# Design review: an antibody Fv against Halodesulfovibrio acylphosphatase

The binder covered one face of a helix on Halodesulfovibrio acylphosphatase, together with neighbouring strand and loop residues. All structures and binding effects were predicted by computation, and none was measured.

Target sequence: MARQRYIVTGKVQGVGFRYWTHHTAFSLGLHGWVRNLPDGSIELVADGDISTLQQFEEELWQGPIKGQVATVTPCDTNLREPLSGFSMH

Starting Fv: VH: QVQLVQSGAEVKKPGSSVKVSCKASGGNFDDYDISWVRQAPGQGLEYLGYINPMFDTIRYNQKFKGRVTITADKSTSTAYMELSSLRSEDTAVYYCARSTEEYSPYNPLRYWGQGTMVTVSS VL: DVVMTQSPLSLPVTLGQPASISCRSSQSLLHYDGNNRLYWFQQRPGQSPRRLIYKGSNRDSGVPDRFSGSGSGTDFTLKISRVEAEDVGVYYCMQALYFPLTFGQGTKLEIK

A model of the two together, with the target as the first chain:
């Protein structure tokens, strides 16, 4: 089990990206959350096994049909709170 | 009021395919997940997968991946489930069911169709 | 997949008496928002399933108040305070915290 934080840039707000992320994480068995950032990007945290997180990262590069992803950047996270389930903030 | 009306019973030969429809009324079709669940005679319930019509997001129970196809037609408010390469153990009642929470997988299966019996026999 | 285990599988009950059905999950169903992603369904003979309880303890509209859900984490209970003839059927628990959604084996409630 690992925790990964991602920053997603591009045409990613107002296109259903958070809803798509919620359902994608659910289908992969990942826990965590997703939110819009004020600069137009998306921030998310996902808990899961390493192979599932790699698959999720591939899905993030694709995103929903209405979106256009420019970058997916894995980042360090200091979050230590338990996460069970996935939420959209 | 929410209603889900499914297509009629089917009798199929092994190796063929079946496509079951689920027409939804009452509410915005796009806002909610449509799930598919089956029940073999005298047995429990088995989840097949769902579609979110707003995103065209489709997820399958891995047990059925490769044989099941779930689609939706927003213009007719109808979801479809197609099961291919049918076997006798696929004999079951197939249900569609709708969620109650917009854009969330966490409030599923609130409203159910009447079920569609699919019989697979040689 | 999350395994859901119900007990008993067969539940003969005298009319007017209480009934209790247990459901155990192989993993905790408690979401960090404080609500369990556990659901109860009733299937009367010859009918489609009907959802009774959502998110652990909430009754759906139109469900009589004699039905109640309780429990948290891995252990859950459905109670019927006074069984009526119309309660005959099979009861299923289901989890929706993990994909795919999984059901218990069912508990057949009968009037003895």
């Amino acid at each position: 089990m690992a925790r990964q934080r991602y920053i997603v840039t591009g045409k990613v707000q107002g296109v259903g990206f958070r809803y798509w992320t919620h359902h994608t994480a659910f289908s992969l068995g990942l826990h965590g959350w997703v939110r819009n950032l004020p600069d137009g990007s998306i921030e998310l945290v996902a808990d899961g096994d390493i192979s599932t997180l790699q698959q999720f990262e591939e899905e993030l590069w694709q995103g929903p049909i209405k979106g256009q992803v420019a970058t997916v950047t894995p980042c360090d996270t200091n979050l230590r709170e338990p996460l069970s389930g996935f939420s959209m903030h | 009021q929410v209603q889900l009306v499914q297509s009629g019973a089917e009798v199929k030969k092994p190796g063929s395919s079946v496509k079951v429809s689920c027409k939804a009324s009452g509410g915005n079709f796009d806002d909610y997940d449509i799930s598919w669940v089956r029940q073999a005679p005298g047995q429990g319930l088995e989840y097949l997968g769902y579609i979110n019509p707003m995103f065209d997001t489709i997820r399958y129970n891995q047990k059925f991946k490769g044989r099941v196809t779930i689609t939706a037609d927003k213009s007719t408010s109808t979801a479809y489930m197609e099961l291919s390469s049918l076997r006798s153990e696929d004999t079951a009642v197939y249900y569609c069911a709708r969620s109650t929470e917009e854009y969330s997988p966490y409030n599923p299966l609130r409203y159910w169709g009447q079920g569609t019996m699919v019989t697979v026999s040689s | 997949d999350v395994v859901m285990t119900q007990s008993p599988l067969s539940l003969p009950v005298t009319l007017g008496q209480p009934a209790s059905i247990s459901c155990r999950s192989s993993q905790s169903l408690l979401h960090y928002d404080g609500n369990n992603r556990l659901y109860w369904f009733q299937q009367r003979p010859g009918q489609s399933p009907r959802r009774l309880i959502y998110k652990g303890s909430n009754r759906d509209s139109g469900v009589p108040d004699r039905f109640s859900g309780s429990g948290s984490g891995t252990d859950f209970t459905l109670k019927i305070s006074r069984v009526e003839a119309e309660d005959v059927g099979v009861y299923y628990c289901m989890q929706a915290l993990y994909f795919p959604l999984t059901f218990g084996q069912g508990t057949k409630l009968e009037i003895k």

Numbering is sequential along each chain. Each mutant was built on, and compared with, the best design so far, called the template.

## Mutant 1

Heavy-chain N52L replaced a residue that grazed target H23, and light-chain Y98N removed a ring resting against target H31. Of note, the pair greatly improved predicted affinity and was carried forward. The leucine packed against H23 and the asparagine hydrogen-bonded to target H31, so either could have helped.

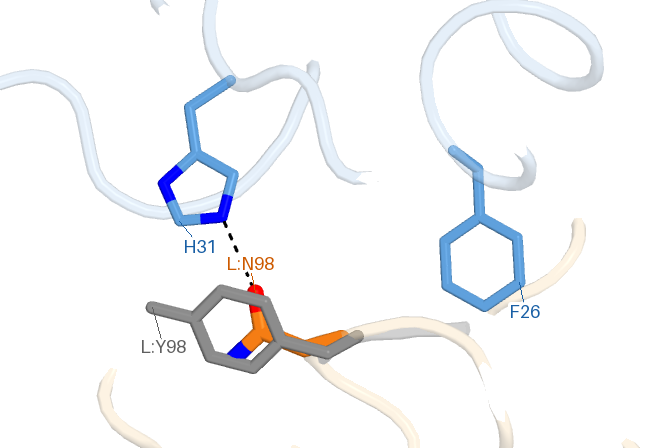
Light-chain Y98N beside target F26 and H31, with the old side chain gray, the new one orange and the target blue. These views use one predicted model apiece and draw its polar contacts as dashes; a bond that most other predictions lack is treated as absent in the text.

## Mutant 2

Light-chain Y32S removed a tyrosine that lay against target L83, S84 and S87 and hydrogen-bonded to S87 and the G32 backbone. The computed binding outlook was positive, and serine entered the template. It kept the backbone-to-backbone bond with S84 and added a side-chain bond to that backbone, which may have suited this loop better than aromatic bulk.

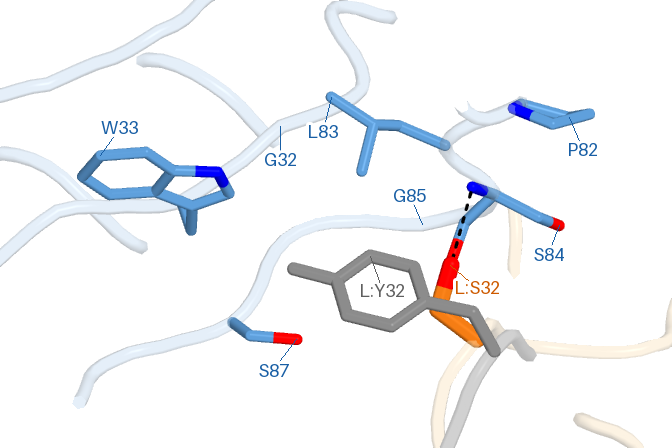
Light-chain Y32S beside target G32, L83, S84 and S87.

## Mutant 3

Heavy-chain R59S removed hydrogen bonds to target T24 and S27 and a salt bridge to target E59. Light-chain S32N and N98V replaced side chains bonded to target S84 and H31, respectively. The modelled mutant seemed to bind more strongly and became the template. The serine touched S27, the valine grazed target H31, and the asparagine kept the S84 bonds while packing against L83 and S84, perhaps offsetting the lost polar contacts.

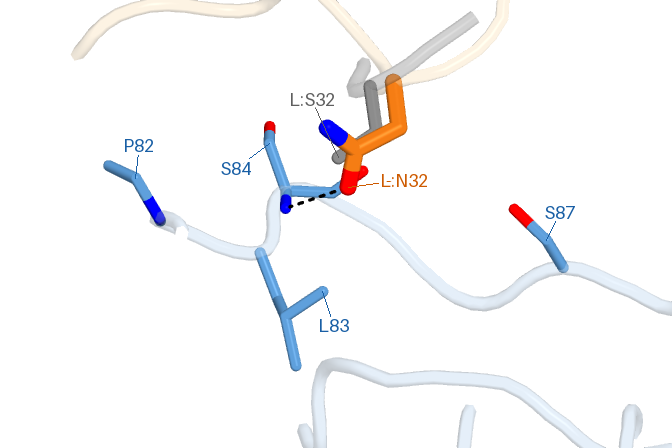
Light-chain S32N beside target P82, L83, S84 and S87.

## Mutant 4

Heavy-chain L52P replaced the leucine against target H23. After this substitution, the binder lost predicted affinity. Proline still touched H23, but heavy-chain D33 lost its hold on that histidine, suggesting that the constrained backbone shifted the fit.

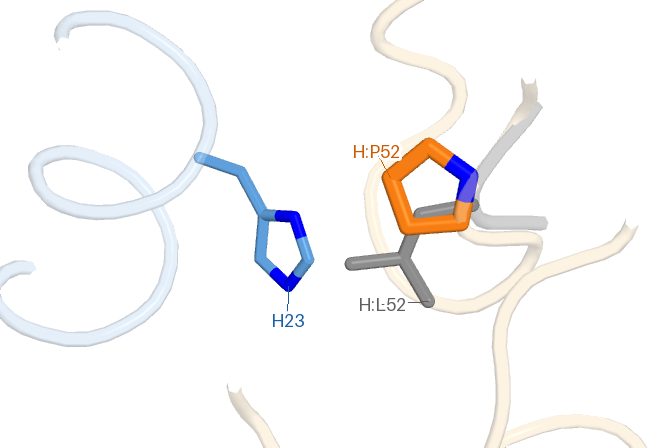
Heavy-chain L52P beside target H23.

## Mutant 5

Heavy-chain P105L changed a proline nestled against target H22, H23 and F26, while light-chain N32L changed the asparagine bonded to target S84. All told, the mutant was predicted to bind far more weakly. The H22 contact and the side-chain bond to S84 disappeared, as did the bond from light-chain H31 to target F86. Either leucine could have been responsible.

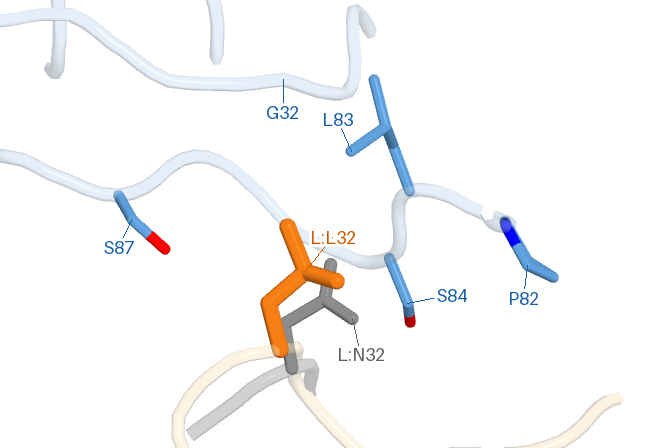
Light-chain N32L beside target L83, S84 and S87.

## Mutant 6

Light-chain L97W enlarged a residue that only brushed target F26, S84 and G85. In silico, affinity declined sharply. Tryptophan packed against target H31, S84 and G85, and this added contact did not explain the loss.

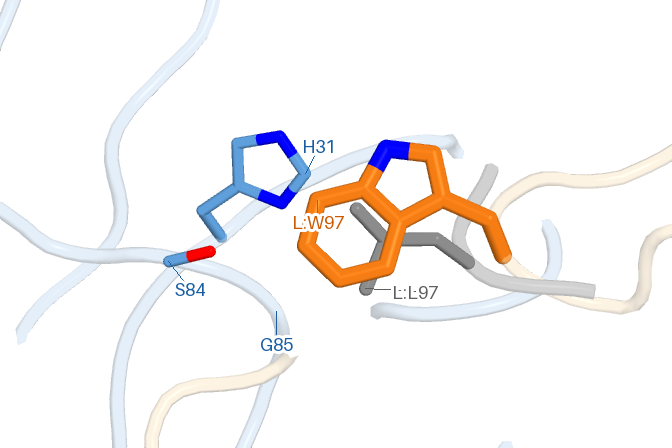
Light-chain L97W beside target H31, S84 and G85.

## Mutant 7

Heavy-chain T57M altered a residue skimming target W20, H23 and S27, and light-chain N32V replaced the partner of target L83 and S84. On this pair, the prediction was much weaker affinity. Methionine packed against W20, H23 and T24, but valine kept only the backbone bond to S84, and heavy-chain D33 released H23. Those losses plausibly outweighed the new packing.

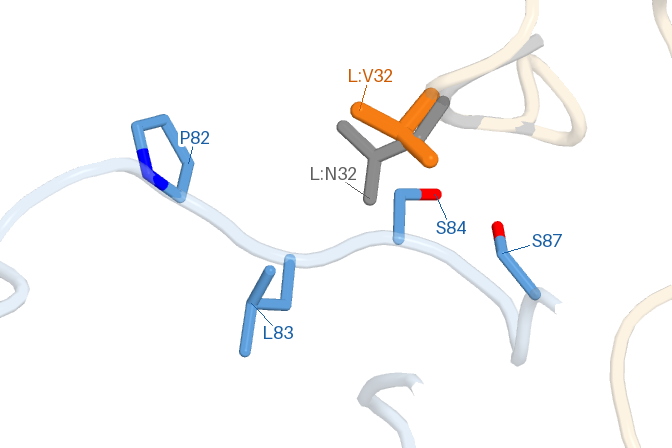
Light-chain N32V beside target P82, L83, S84 and S87.

## Mutant 8

Heavy-chain Y103D replaced a ring against target Y19, and heavy-chain Y106W one against target H22 and F26. Light-chain H31Y replaced a histidine that touched target G85 and, like heavy-chain Y106, bonded to the target F86 backbone. The computed binding outlook was strongly negative. The mutant could not be placed reliably on the target, leaving its contacts unknown.

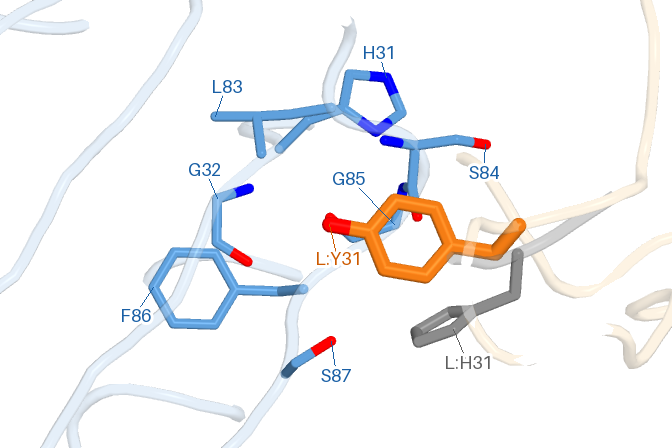
Light-chain H31Y, laid onto the template's pose, beside target S84, G85 and F86.

## Mutant 9

Heavy-chain Y106W again replaced the tyrosine bonded to target F86, now with light-chain V98L, where valine had grazed target H31. The modelled mutant seemed to bind far less strongly than the template. Leucine reached target G29 and H31, while tryptophan lay against H23 and F26 without the F86 bond, a possible cause of the decline.

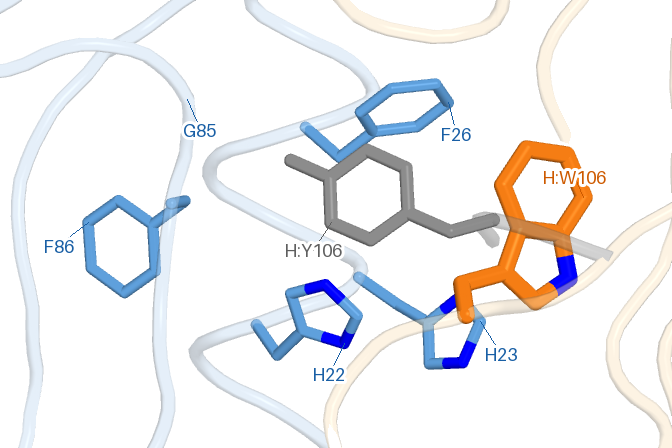
Heavy-chain Y106W beside target H22, H23, F26 and F86.

## Mutant 10

Heavy-chain D33H, Y50T and Y106T replaced the hydrogen-bond partners of target H23, S27 and F86, respectively. After these substitutions, the binder showed a large loss in predicted affinity. No dependable binding arrangement emerged, so the cause could not be traced.

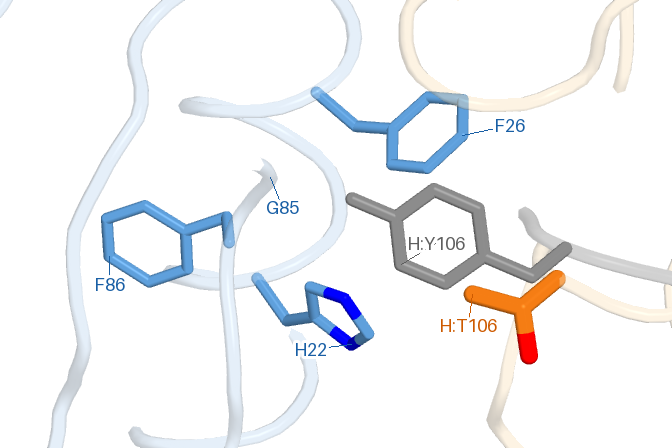
Heavy-chain Y106T beside target H22, F26, G85 and F86.

## Mutant 11

Light-chain H31Q changed the partner of target G85 and F86, and light-chain V98S changed the valine near target H31. All told, much weaker binding was expected. Glutamine preserved the histidine's contacts and serine bonded to target H31, so the local contacts did not explain the result.

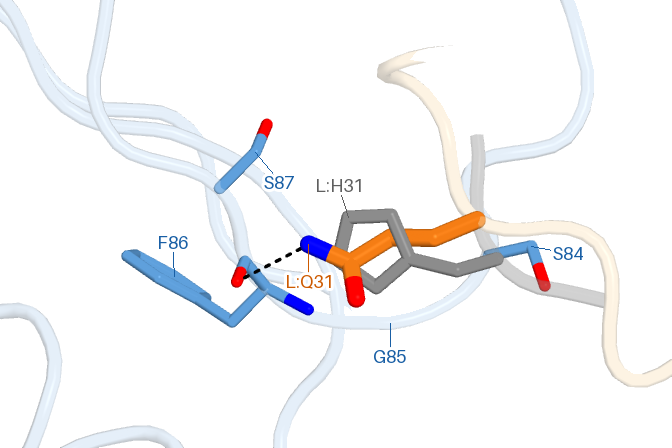
Light-chain H31Q beside target S84, G85, F86 and S87.

## Mutant 12

Heavy-chain L52Y and Y103S changed side chains lying against target H23 and Y19, respectively. In silico, affinity fell below the template's. Both new residues kept those partners, although serine probably covered Y19 less fully than a ring had.

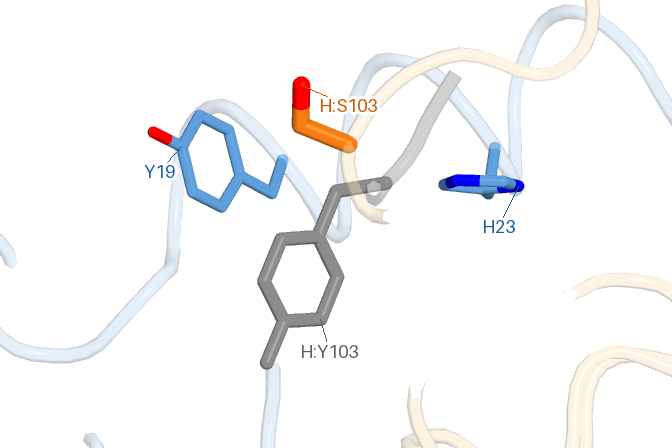
Heavy-chain Y103S beside target Y19 and H23.

## Mutant 13

Heavy-chain D33E and Y106W replaced residues bonded to target H23 and F86, while light-chain V98N replaced the valine grazing target H31. The prediction for this trio was weakened affinity. Glutamate bonded to Y19 and H23, and asparagine to target H31. However, tryptophan lacked the F86 bond and heavy-chain P105 lost its packing with H23 and F26, which may have cost more.

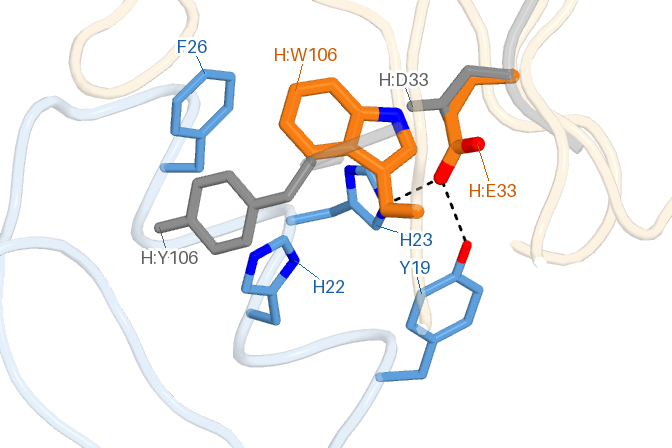
Heavy-chain Y106W and D33E beside target Y19, H22, H23 and F26, with the template laid onto the new pose.

## Mutant 14

Heavy-chain Y50A removed a ring contacting target H23 and S27, and heavy-chain Y103S one contacting target Y19. Light-chain L30H changed a residue whose backbone bonded to target S84. The predicted binding outlook was very negative. Serine and histidine retained their partners, but alanine made no lasting contact, suggesting that coverage of the helix had suffered.

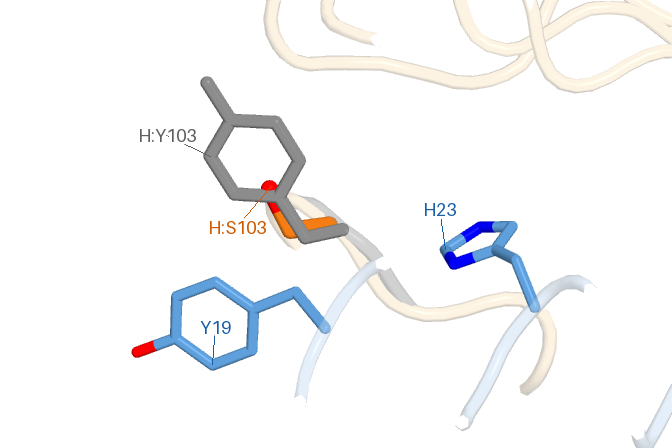
Heavy-chain Y103S beside target Y19 and H23.

## Mutant 15

Heavy-chain Y103T replaced the ring on target Y19, and light-chain F99L the ring on target F26 and S27. The modelled mutant seemed to bind less strongly. Both residues kept their partners, and the threonine backbone bonded to H23. Heavy-chain D33 and Y50 lost contacts with that histidine, which may have contributed.

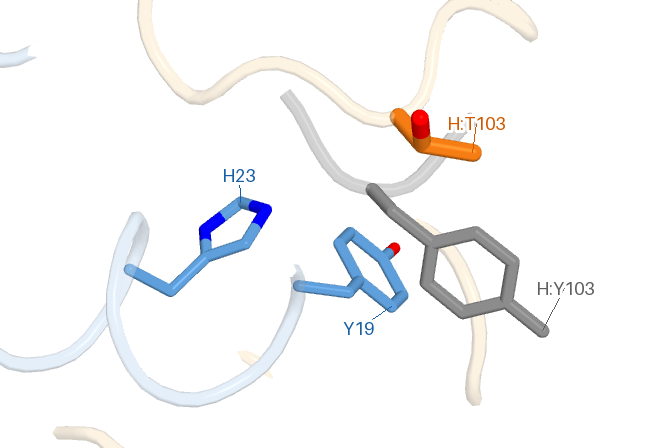
Heavy-chain Y103T beside target Y19 and H23.

## Mutant 16

Heavy-chain Y103D and light-chain F99Y altered the same partners of target Y19, F26 and S27. After these substitutions, computed affinity dropped steeply. Tyrosine kept the F26 and S27 contacts, but aspartate left Y19 and only brushed H22. A small charged group was probably a poor match for the aromatic Y19.

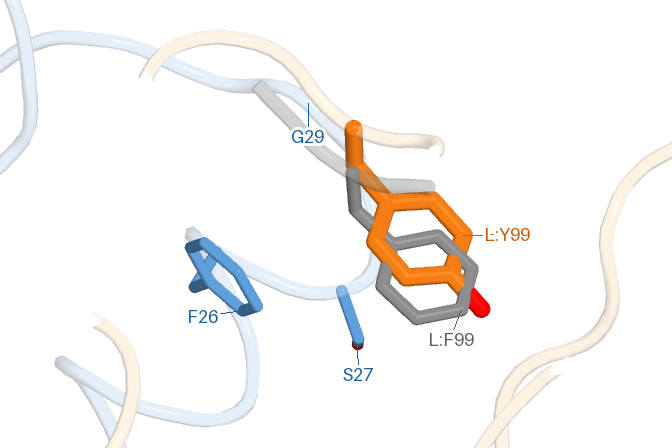
Light-chain F99Y beside target F26, S27 and G29.

## Mutant 17

Heavy-chain Y106F removed the hydroxyl bonded to target F86. Heavy-chain T57I and light-chain V98I changed residues lightly touching the target helix and target H31, respectively. All told, predicted binding was far weaker. The isoleucines packed against target H23 and H31, and phenylalanine stayed against H22 and F26. Losing the F86 bond, and that from heavy-chain D33 to H23, may have mattered.

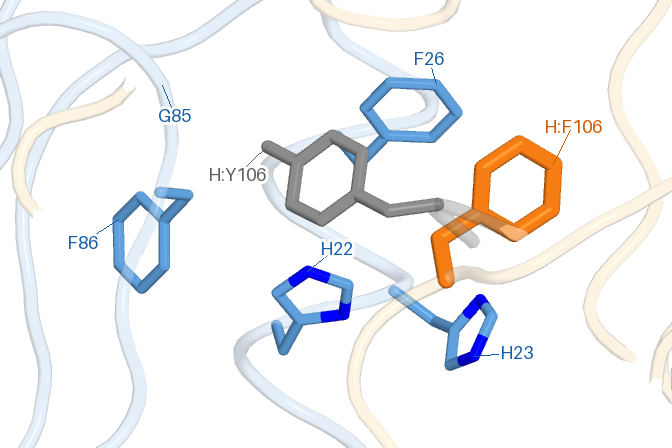
Heavy-chain Y106F beside target H22, H23, F26 and F86.

## Mutant 18

Heavy-chain S104L enlarged a serine that scarcely reached target H23. In silico, affinity declined greatly. Leucine only skimmed Y19, H22 and H23, while heavy-chain D33 and Y50 lost their packing with H23, suggesting that the bulk disturbed its neighbours.

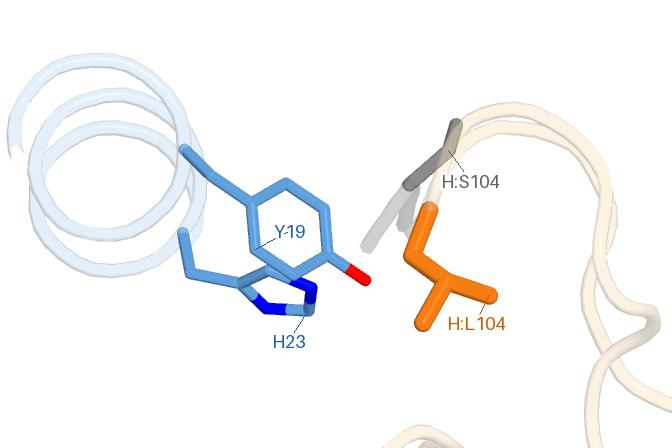
Heavy-chain S104L beside target Y19 and H23.

## The best design and what the target favored

Mutant 3 remained the best, with far stronger predicted binding than the start. It carried heavy-chain N52L and R59S and light-chain Y32N and Y98V.

Final Fv: VH: QVQLVQSGAEVKKPGSSVKVSCKASGGNFDDYDISWVRQAPGQGLEYLGYILPMFDTISYNQKFKGRVTITADKSTSTAYMELSSLRSEDTAVYYCARSTEEYSPYNPLRYWGQGTMVTVSS VL: DVVMTQSPLSLPVTLGQPASISCRSSQSLLHNDGNNRLYWFQQRPGQSPRRLIYKGSNRDSGVPDRFSGSGSGTDFTLKISRVEAEDVGVYYCMQALVFPLTFGQGTKLEIK

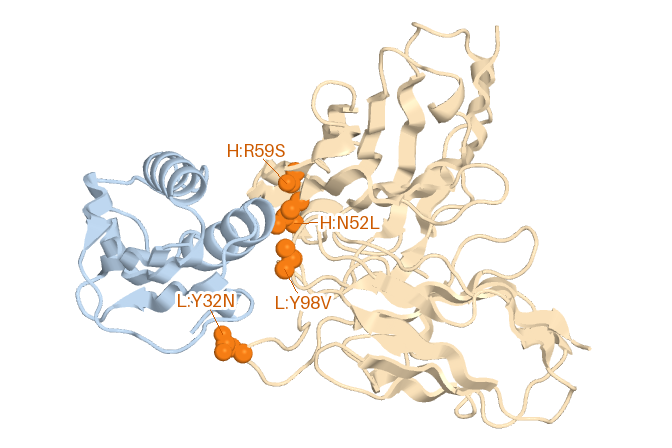
The final complex, with the target pale blue, the binder pale orange and side chains that differ from the start as orange spheres.

On the target helix, the predictions favored surrounding H23 with a hydrogen-bonding heavy-chain D33, an aromatic Y50 and a hydrophobic L52. The rings of heavy-chain F55 and Y103 covered target Y19, while heavy-chain P105 and Y106 and light-chain F99 and L101 gathered around target F26.

Beside the helix, they favored polar groups that reached the target backbone: serine or asparagine at light-chain 32 for target S84, and light-chain H31 and the heavy-chain Y106 hydroxyl for target F86. Most of these preferences were inferred from contacts and combined substitutions.

Single substitutions argued most directly against proline at heavy-chain 52, leucine at heavy-chain 104 and tryptophan at light-chain 97. Overall, the predictions favored preserving the bonds to the target backbone and the fit around H23 over adding bulk where contact was light.